# Editing a minibinder against a bacterial TIR domain-containing protein

The starting design was a 65-residue, four-stranded minibinder, modelled with its last strand paired along a strand of its target, a bacterial TIR domain-containing protein.

Target sequence: MKTQIQFFVSYAHADQHSADQFLRCLQEQLAPSKRYAYVLWRDTALLAGERWDDVIQQALADCQFGLLLISPMFLSRDYILTQELPRFINGDAKPFIPVMLKSVNLQRHDLHGLDAYQMFRLDHHLSFDDCGTARKQREFAEALFDQIEHRLDRLVHM

Starting binder: QNELVLESEEVLAEKESGGYRYKLERLRYRRSDGSRVTLMRLIITRLSDPSDAWVYDFPWPDEEQ

Computed backbone of the complex, before any changes:
């Protein structure tokens, strides 16, 4: 019986097309995992009569990790920078993996504390959008999947 | 890959606070075999610039969790 792993994804709304493409590629790798059953889309939804703030907090509490899809637009968001990112950085939030969805300048862009974390990139430099072929996009997803599993193995089996 | 076809996008709740609009949605998809799956989406939009928005996609909470 596979361990069930719930996760969330966060991105700038303007990046939705790229985020959708990335998630399709990643899901192809997540679905046949031997060790984990990953959940983002759920077969049943049972939610009645609760405050929506409680629903969001319960959803976050149920997730084992989150993916932050980084882009210049993501880094420019006031809300993310002032409200959400401090919750993840300060250590009370769920573990997260910053993933370079679109290229950012690690030296010239304000990374708002994310420079203290290793941002996922293919071959140490490629964002997902820089992967110009389906083969490279799969390679990006494969490498990220390996990192997700490695990290989960440490968290679940410690 | 089993493609998911978006069937509906339903706004469940909406509030404004601190210069932002928070919109909670339920997205229902259909798989090729006719089964349905859901996603919870939170969209946070800057009131002064509605093109400046941010998305948070979650699994639906299970009442047994």
């Amino acid at each position: 019986m596979k361990t069930q792993i719930q996760f969330f994804v966060s991105y700038a709304h303007a990046d939705q097309h790229s985020a959708d493409q990335f998630l399709r590629c990643l899901q192809e790798q997540l679905a046949p995992s031997k060790r984990y059953a990953y959940v983002l889309w759920r077969d049943t939804a049972l939610l009645a009569g609760e405050r929506w703030d409680d629903v969001i907090q319960q959803a976050l509490a149920d997730c084992q990790f989150g993916l932050l899809l980084i882009s210049p637009m993501f880094l420019s968001r006031d809300y993310i920078l002032t409200q959400e990112l401090p919750r993840f950085i300060n250590g009370d939030a769920k573990p997260f993996i910053p993933v370079m969805l679109k290229s950012v300048n690690l030296q010239r862009h304000d990374l708002h504390g994310l420079d203290a974390y290793q941002m996922f990139r293919l071959d140490h430099h490629l964002s997902f959008d820089d992967c110009g072929t389906a083969r490279k996009q799969r390679e990006f997803a494969e490498a990220l999947f390996d990192q997700i599993e490695h990290r989960l193995d440490r968290l679940v089996h410690m | 890959q089993n493609e998911l076809v978006l069937e509906s996008e339903e706004v469940l709740a909406e509030k404004e606070s601190g210069g932002y609009r928070y919109k909670l949605e339920r997205l229902r998809y259909r798989r090729s075999d006719g089964s349905r799956v859901t996603l919870m989406r939170l969209i946070i939009t800057r009131l002064s610039d509605p093109s400046d928005a941010w998305v948070y996609d979650f699994p639906w909470p299970d009442e047994e969790q």

Binder Ala53, Val55 and Asp57 made backbone hydrogen bonds with target His13, Tyr11 and Val9, respectively. The alternating aromatics, binder Trp54, Tyr56 and Phe58, lay against a surface that included target Phe8, Leu60 and Tyr79, while the binder's first two strands covered target Trp52.

All structures and binding outcomes here are computed predictions, with no experiment behind them. Each variant was built on the best design so far, called the reference, and every edit was to the binder.

## Arg31 to Lys

With Arg31 changed to Lys, predicted affinity was essentially unchanged. The arginine had formed a salt bridge with target Asp43, whereas the lysine found no lasting partner, so the bridge seemed to contribute little. The starting design remained the reference.

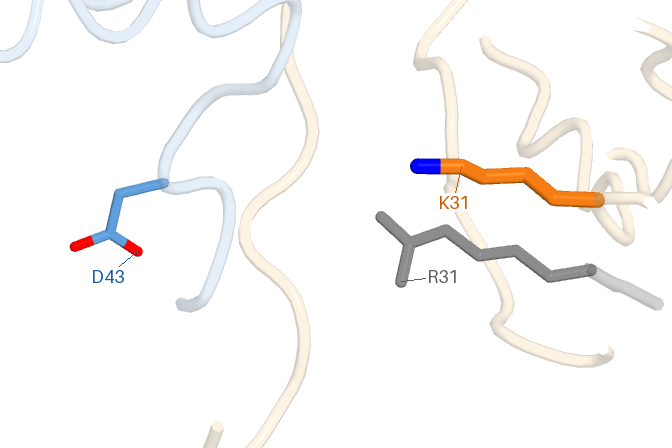
Arg31 to Lys beside target Asp43, with the old side chain gray, the new one orange and the target blue. Dashes in these pictures mark polar contacts in a single prediction; the text goes by what most predictions agree on, which may be fewer bonds.

## Arg46 to Asp and Ala53 to Tyr

Against the reference, the variant with Arg46 to Asp and Ala53 to Tyr had a looser predicted hold and was dropped. It could not be placed reliably. Arg46 had paired with target Asp78, and Ala53 had sat against target His13, so either charge repulsion or crowding could have been responsible.

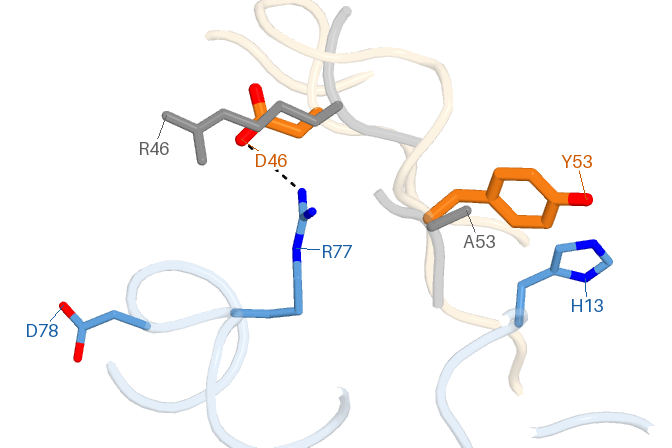
Ala53 to Tyr and Arg46 to Asp, with target His13, Arg77 and Asp78.

## Ser17 to Glu

With Ser17 to Glu in place, the binder was predicted to bind better, and this became the reference. Neither side chain made a persistent target contact in this comparison, so the contacts left the gain unexplained.

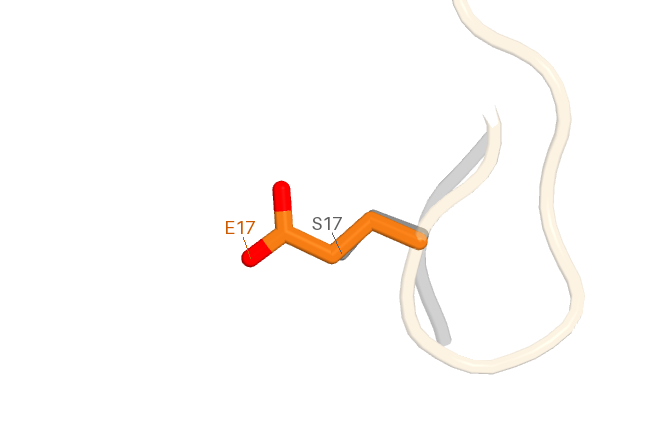
Ser17 to Glu, with no target residue near enough to draw.

## Lys23 to Gln and Pro61 to Ser

For Lys23 to Gln with Pro61 to Ser, computed affinity was far higher, and both edits were kept. Position 23 had no stable contact before or after. Pro61, in the tail, had rested on target Val55, Gln58 and Ala59, and serine let these go.

The whole binder shifted. Its Leu4 and Tyr29 left target Trp41, and its Arg31 bridge broke, while its Leu4, Met40 and Arg41 picked up target Arg24, Leu40 and Gln16, respectively. The new seating may explain the gain, but neither edit could be credited alone.

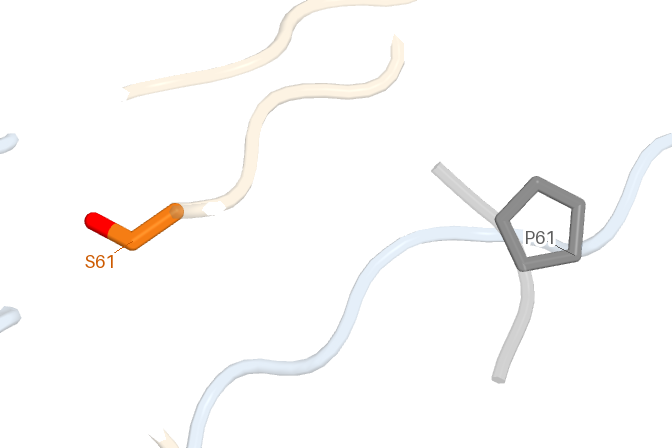
Pro61 to Ser, with the old binder laid onto the new pose and no target residue close enough to draw.

## Glu17 to His, Ala53 to Glu, Pro59 to Gly and Trp60 to Phe

Once Glu17 to His, Ala53 to Glu, Pro59 to Gly and Trp60 to Phe were in, predicted affinity was far lower, and none was kept. In the reference, Glu17 now hydrogen-bonded to the backbone of target Trp52, and histidine lost that bond. Gly59 traded proline's packing against target Phe7 and Val9 for a backbone bond, probably loosening the loop. Glu53 added a hydrogen bond to target His13 and Phe60 met target Leu23 and Gln27, evidently without compensating.

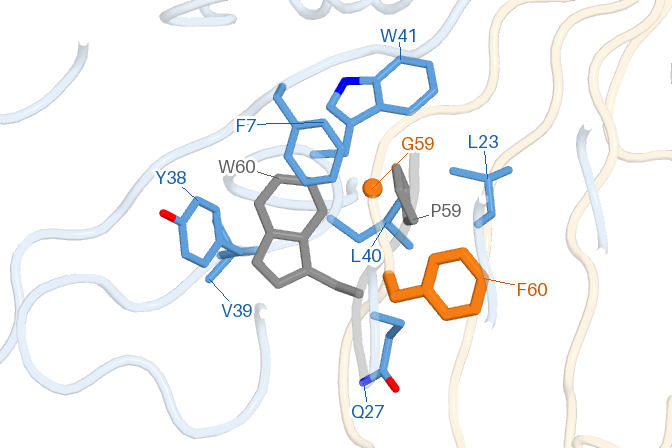
Trp60 to Phe and Pro59 to Gly, with target residues including Phe7, Leu23, Gln27 and Leu40.

## Leu39 to Ser and Tyr56 to Asn

Leu39 to Ser with Tyr56 to Asn gave a looser modelled hold than the reference, which stood. Position 39 only grazed the target either way. Tyr56 had packed against target Phe8, Ser10, Leu60 and Glu84, whereas asparagine offered just hydrogen bonds to Ser10 and Glu84. Polar bonds may be a poor substitute for a ring here, though the edits were not separated.

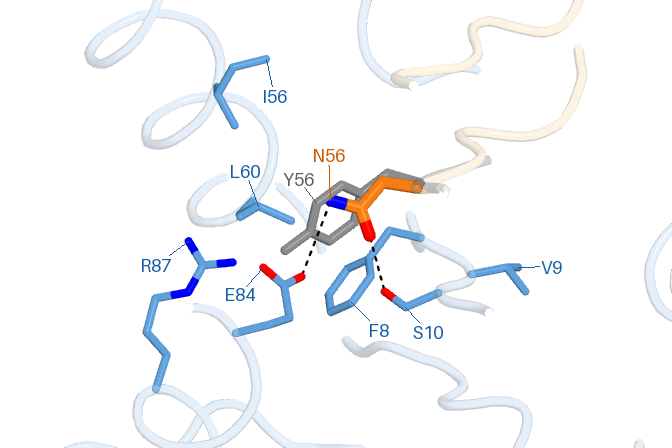
Tyr56 to Asn, with target residues including Phe8, Ser10, Leu60 and Glu84.

## Asp57 to Ser

Carrying Asp57 to Ser, the binder was expected to bind worse, so aspartate stayed. Serine preserved the hydrogen bonds to target Val9 and Tyr11 but lost the packing against Tyr11 and Leu23. Binder Arg41 also lost target Tyr11 and Gln16. Although Asp57 lay near the like-charged target Asp20, it may have helped hold that arginine in position.

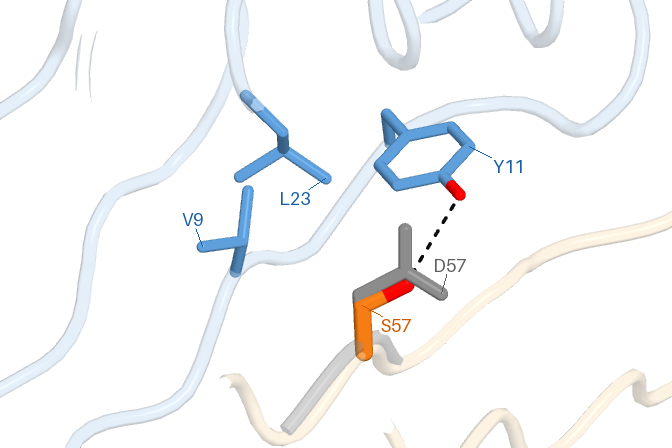
Asp57 to Ser, with target Val9, Tyr11 and Leu23.

## Gln1 to Ser and Trp60 to Phe

For Gln1 to Ser with Trp60 to Phe, predicted affinity was similar, and the reference was retained. Ser1 merely brushed target Glu28. Phe60 settled against target Leu23, Gln27 and Leu30, where tryptophan had made only glancing contacts, but the closer fit brought no evident benefit.

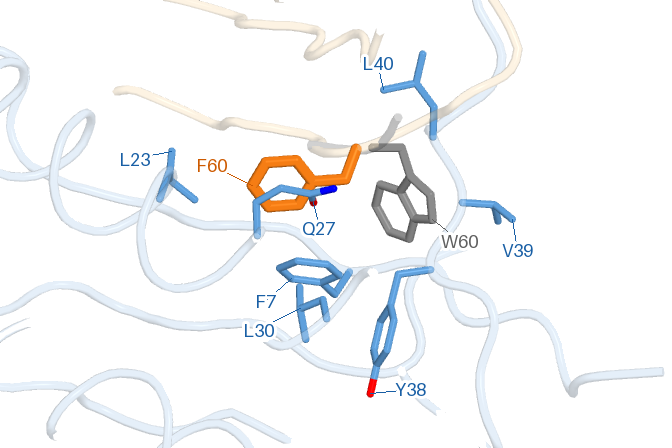
Trp60 to Phe, with target residues including Leu23, Gln27 and Leu30.

## Val55 to Ala and Asp57 to Lys

Once Val55 to Ala and Asp57 to Lys were introduced, computed affinity fell sharply, and both were discarded. The strand pairing survived, and Lys57 even formed a salt bridge with target Asp20. However, Ala55 no longer reached target His13, and binder Arg41 again lost target Tyr11 and Gln16. Both replacements of Asp57 had thus come with a disturbed Arg41, suggesting that an attractive new charge pair can upset a neighbouring network.

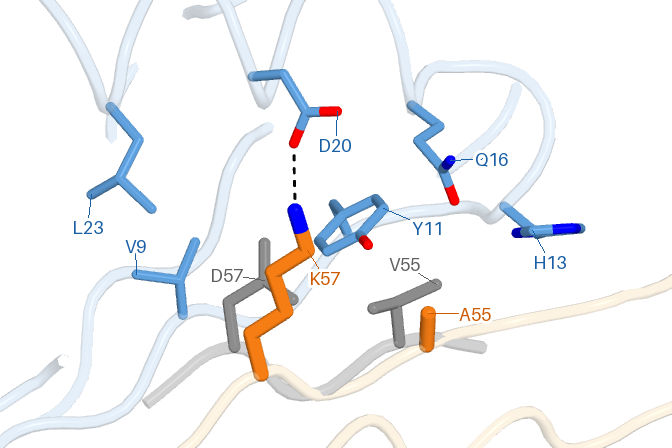
Asp57 to Lys and Val55 to Ala, with target residues including Tyr11, His13, Gln16 and Asp20.

## Gln1 to Ser and Pro59 to Ala

Judged against the reference, Gln1 to Ser with Pro59 to Ala had a weaker predicted grip and was set aside. Ser1 again skimmed target Glu28. Ala59 gained a backbone bond to target Phe7 and contact with Leu40, but gave up proline's packing against Phe7 and Val9. This echoed the glycine variant and hinted that proline's shape or rigidity mattered, although it was never changed alone.

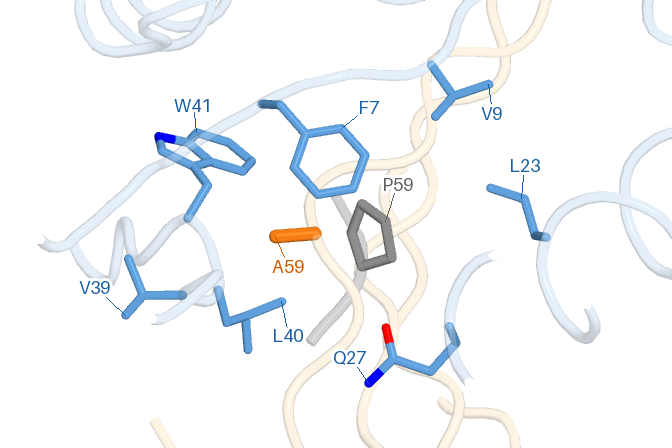
Pro59 to Ala, with target residues including Phe7, Val9 and Leu40.

## Leu24 to Phe, Tyr29 to Phe, Leu42 to Val and Asp52 to Leu

With Leu24 to Phe, Tyr29 to Phe, Leu42 to Val and Asp52 to Leu, the binder was predicted to bind about as well, and the reference stood. Phe24 added target Trp41 and Leu46, while the shorter Val42 lost target Trp52. Phe29 gave up a marginal contact, and Leu52 removed a like-charge pairing with target Asp78 along with a hydrogen bond. Gains and losses may have cancelled.

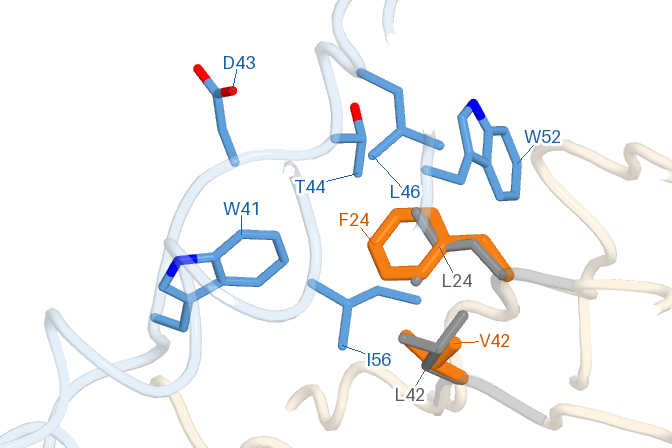
Leu24 to Phe and Leu42 to Val, with target residues including Trp41, Leu46, Trp52 and Ile56.

## Arg41 to Tyr and Ile44 to Trp

For Arg41 to Tyr with Ile44 to Trp, predicted affinity was far lower, and neither was kept. No trustworthy pose emerged. Arg41 had linked target Tyr11, Gln16 and Asp20, and Ile44 had leaned on target Tyr79. Losing the salt bridge to Asp20 or adding two bulky rings could each have spoiled the fit.

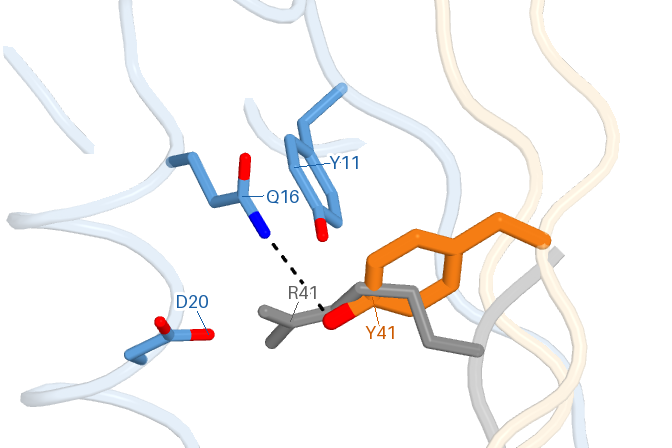
Arg41 to Tyr, with target Tyr11, Gln16 and Asp20.

## Tyr20 to Phe

After Tyr20 to Phe, modelled affinity stayed about level, and the reference was unchanged. Both rings lay against target Tyr79, so the binder's hydroxyl appeared dispensable.

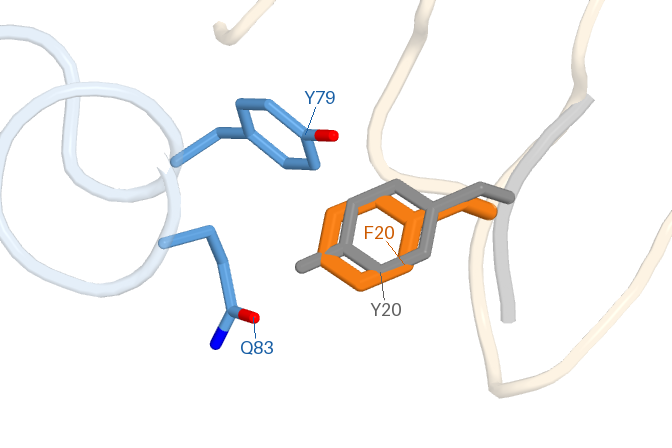
Tyr20 to Phe, with target Tyr79 and Gln83.

## Arg41 to Asn and Val55 to Leu

Beside the reference, Arg41 to Asn with Val55 to Leu had a far looser predicted hold and was dropped. Its placement was too uncertain to read contacts from. Asparagine is short and neutral, so it could not reproduce the salt bridge to target Asp20, and leucine may have fitted poorly beside target Tyr11 and His13.

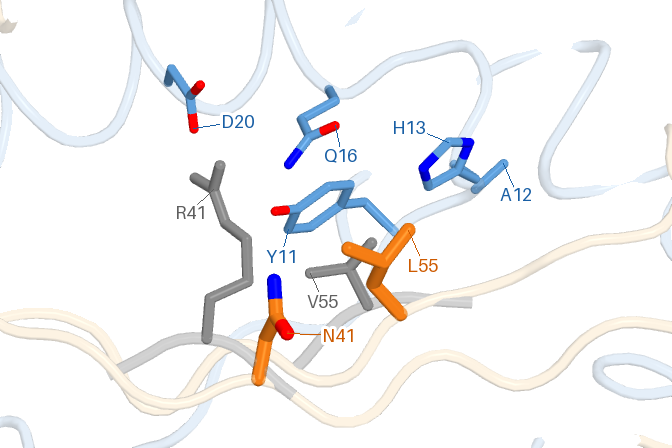
Val55 to Leu and Arg41 to Asn, with target residues including Tyr11, His13, Gln16 and Asp20.

## Glu64 to Pro

With Glu64 to Pro in place, the binder was expected to bind much as before, and the edit was not adopted. Neither residue engaged the target steadily from this spot near the chain's end.

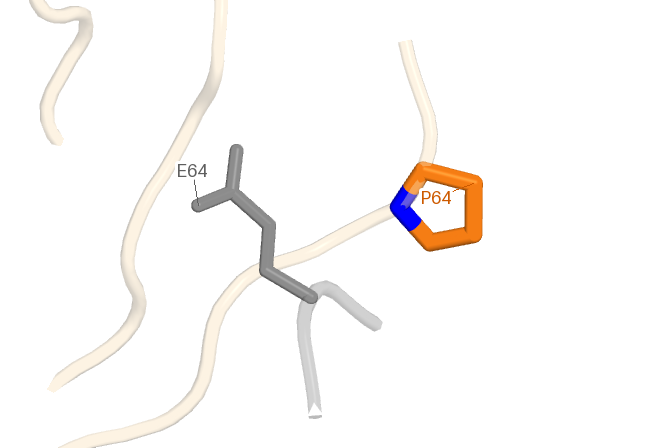
Glu64 to Pro, with the old binder laid onto the new pose and no target residue within drawing range.

## Leu4 to Gly and Ala13 to Glu

For Leu4 to Gly with Ala13 to Glu, computed affinity was similar, so the reference held. Glycine surrendered most of the contact with target Arg24, while Glu13 lay against target Trp52 as alanine had. Both positions seemed tolerant.

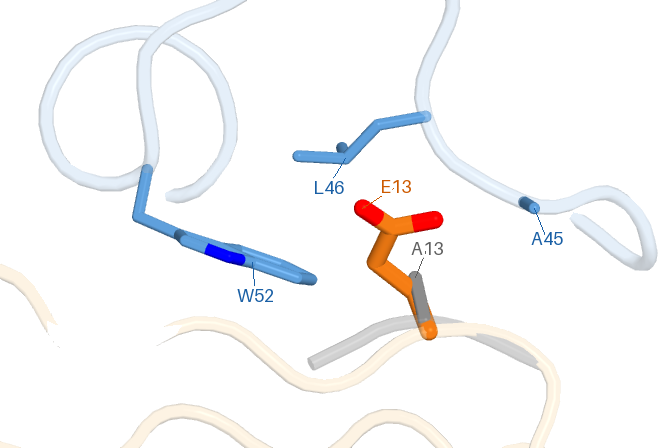
Ala13 to Glu, with target Ala45, Leu46 and Trp52.

## Tyr20 to Phe, Thr38 to Met, Val55 to Asn and Ser61 to Gly

Once Tyr20 to Phe, Thr38 to Met, Val55 to Asn and Ser61 to Gly were in, predicted affinity was higher, and all four entered the reference. Asn55 kept valine's strand pairing and packing while adding hydrogen bonds to target Tyr11, His13 and Gln16, a polar patch well suited to an amide. Met38 packed against target Leu40, which threonine had only grazed, and Gly61 brushed the same residue. Binder Tyr29 also gained a hydrogen bond to target Asp20.

Phe20, still on target Tyr79, had been neutral alone, so the gain probably involved the other edits, whose shares could not be separated.

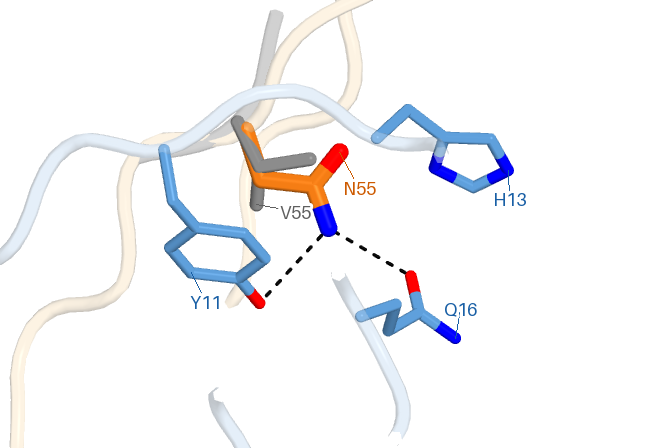
Val55 to Asn, with target Tyr11, His13 and Gln16.

## Glu17 to Arg, Arg41 to Lys, Asn55 to Thr and Trp60 to Tyr

Against the new reference, Glu17 to Arg, Arg41 to Lys, Asn55 to Thr and Trp60 to Tyr gave a far looser modelled hold and were rejected. Glu17 had by now formed a salt bridge with target Arg51, which the charge reversal removed. Lys41 and Thr55 kept several contacts, but both lost target Gln16. Tyr60 lost tryptophan's packing against target Leu23 and Gln27 and its backbone bond to Leu40. Several modest losses may have added up, even though three of the edits looked conservative.

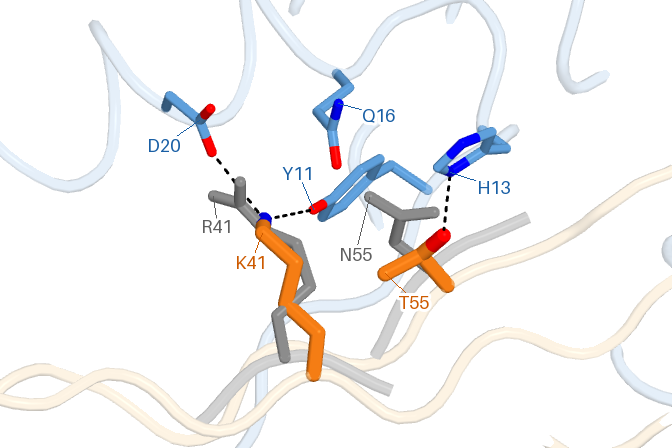
Asn55 to Thr and Arg41 to Lys, with target Tyr11, His13, Gln16 and Asp20.

## Val37 to Arg, Arg46 to Leu, Asn55 to His and Tyr56 to Ala

With Val37 to Arg, Arg46 to Leu, Asn55 to His and Tyr56 to Ala, the binder was predicted to bind far worse, and the reference stayed. Position 37 remained peripheral, and His55 preserved most of asparagine's contacts. Leu46 lost the salt bridge to target Asp78, while Ala56 gave up the ring's packing against target Phe8, Ile56, Leu60 and Glu84. The binder also shifted, and either loss could have contributed.

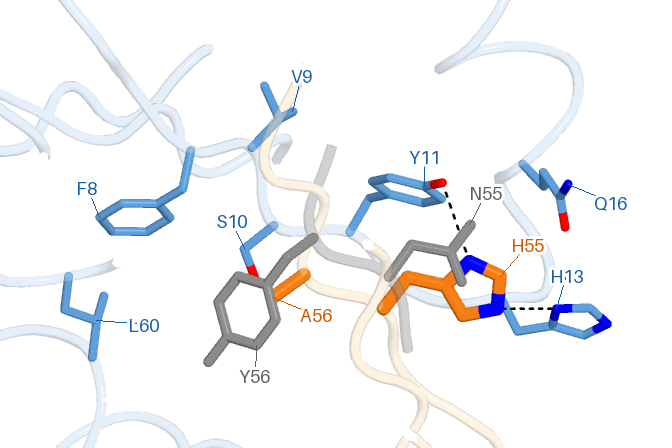
Asn55 to His and Tyr56 to Ala, with target residues including Phe8, Tyr11, His13, Gln16 and Leu60.

## The final design

The best design overall combined Ser17 to Glu, Tyr20 to Phe, Lys23 to Gln, Thr38 to Met, Val55 to Asn and Pro61 to Gly, the last by way of serine. It was predicted to bind far better than the start, with a confidently modelled interface.

Final binder: QNELVLESEEVLAEKEEGGFRYQLERLRYRRSDGSRVMLMRLIITRLSDPSDAWNYDFPWGDEEQ

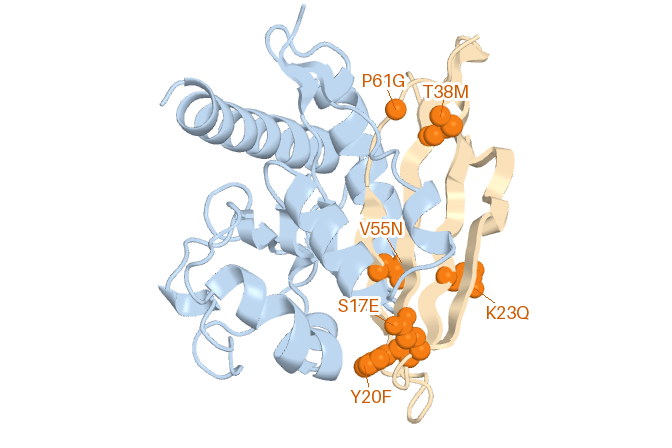
The final complex, with the target pale blue, the binder pale orange and side chains that differ from the start as orange spheres.

## What this target wants from a binder

The predictions favor a strand paired with target Val9, Tyr11 and His13 through binder positions 57, 55 and 53. Pairing alone was not enough, since several poorer variants kept it. On one face, the favored design had a polar network of binder Arg41, Asn55 and Asp57 around target Tyr11, His13, Gln16 and Asp20. On the other, it had aromatic bulk, with binder Tyr56 on target Phe8 and Leu60, flanked by the unedited Trp54 and Phe58.

Around that core, binder Tyr22, Leu24 and Leu42 covered target Trp52, binder Phe20 and Ile44 met target Tyr79, and binder Met38 and Met40 met target Leu40. Complementary charges joined binder Glu17 to target Arg51 and binder Arg46 to target Asp78. In the binder's tail, the favored designs kept proline at 59 and had a small residue at 61.

The predictions argue against replacing binder Asp57, even to relieve an apparent charge clash. They also caution against replacing Arg41, Arg46 or Pro59, shrinking Tyr56 or removing the acid at 17, though those warnings rest largely on combined edits.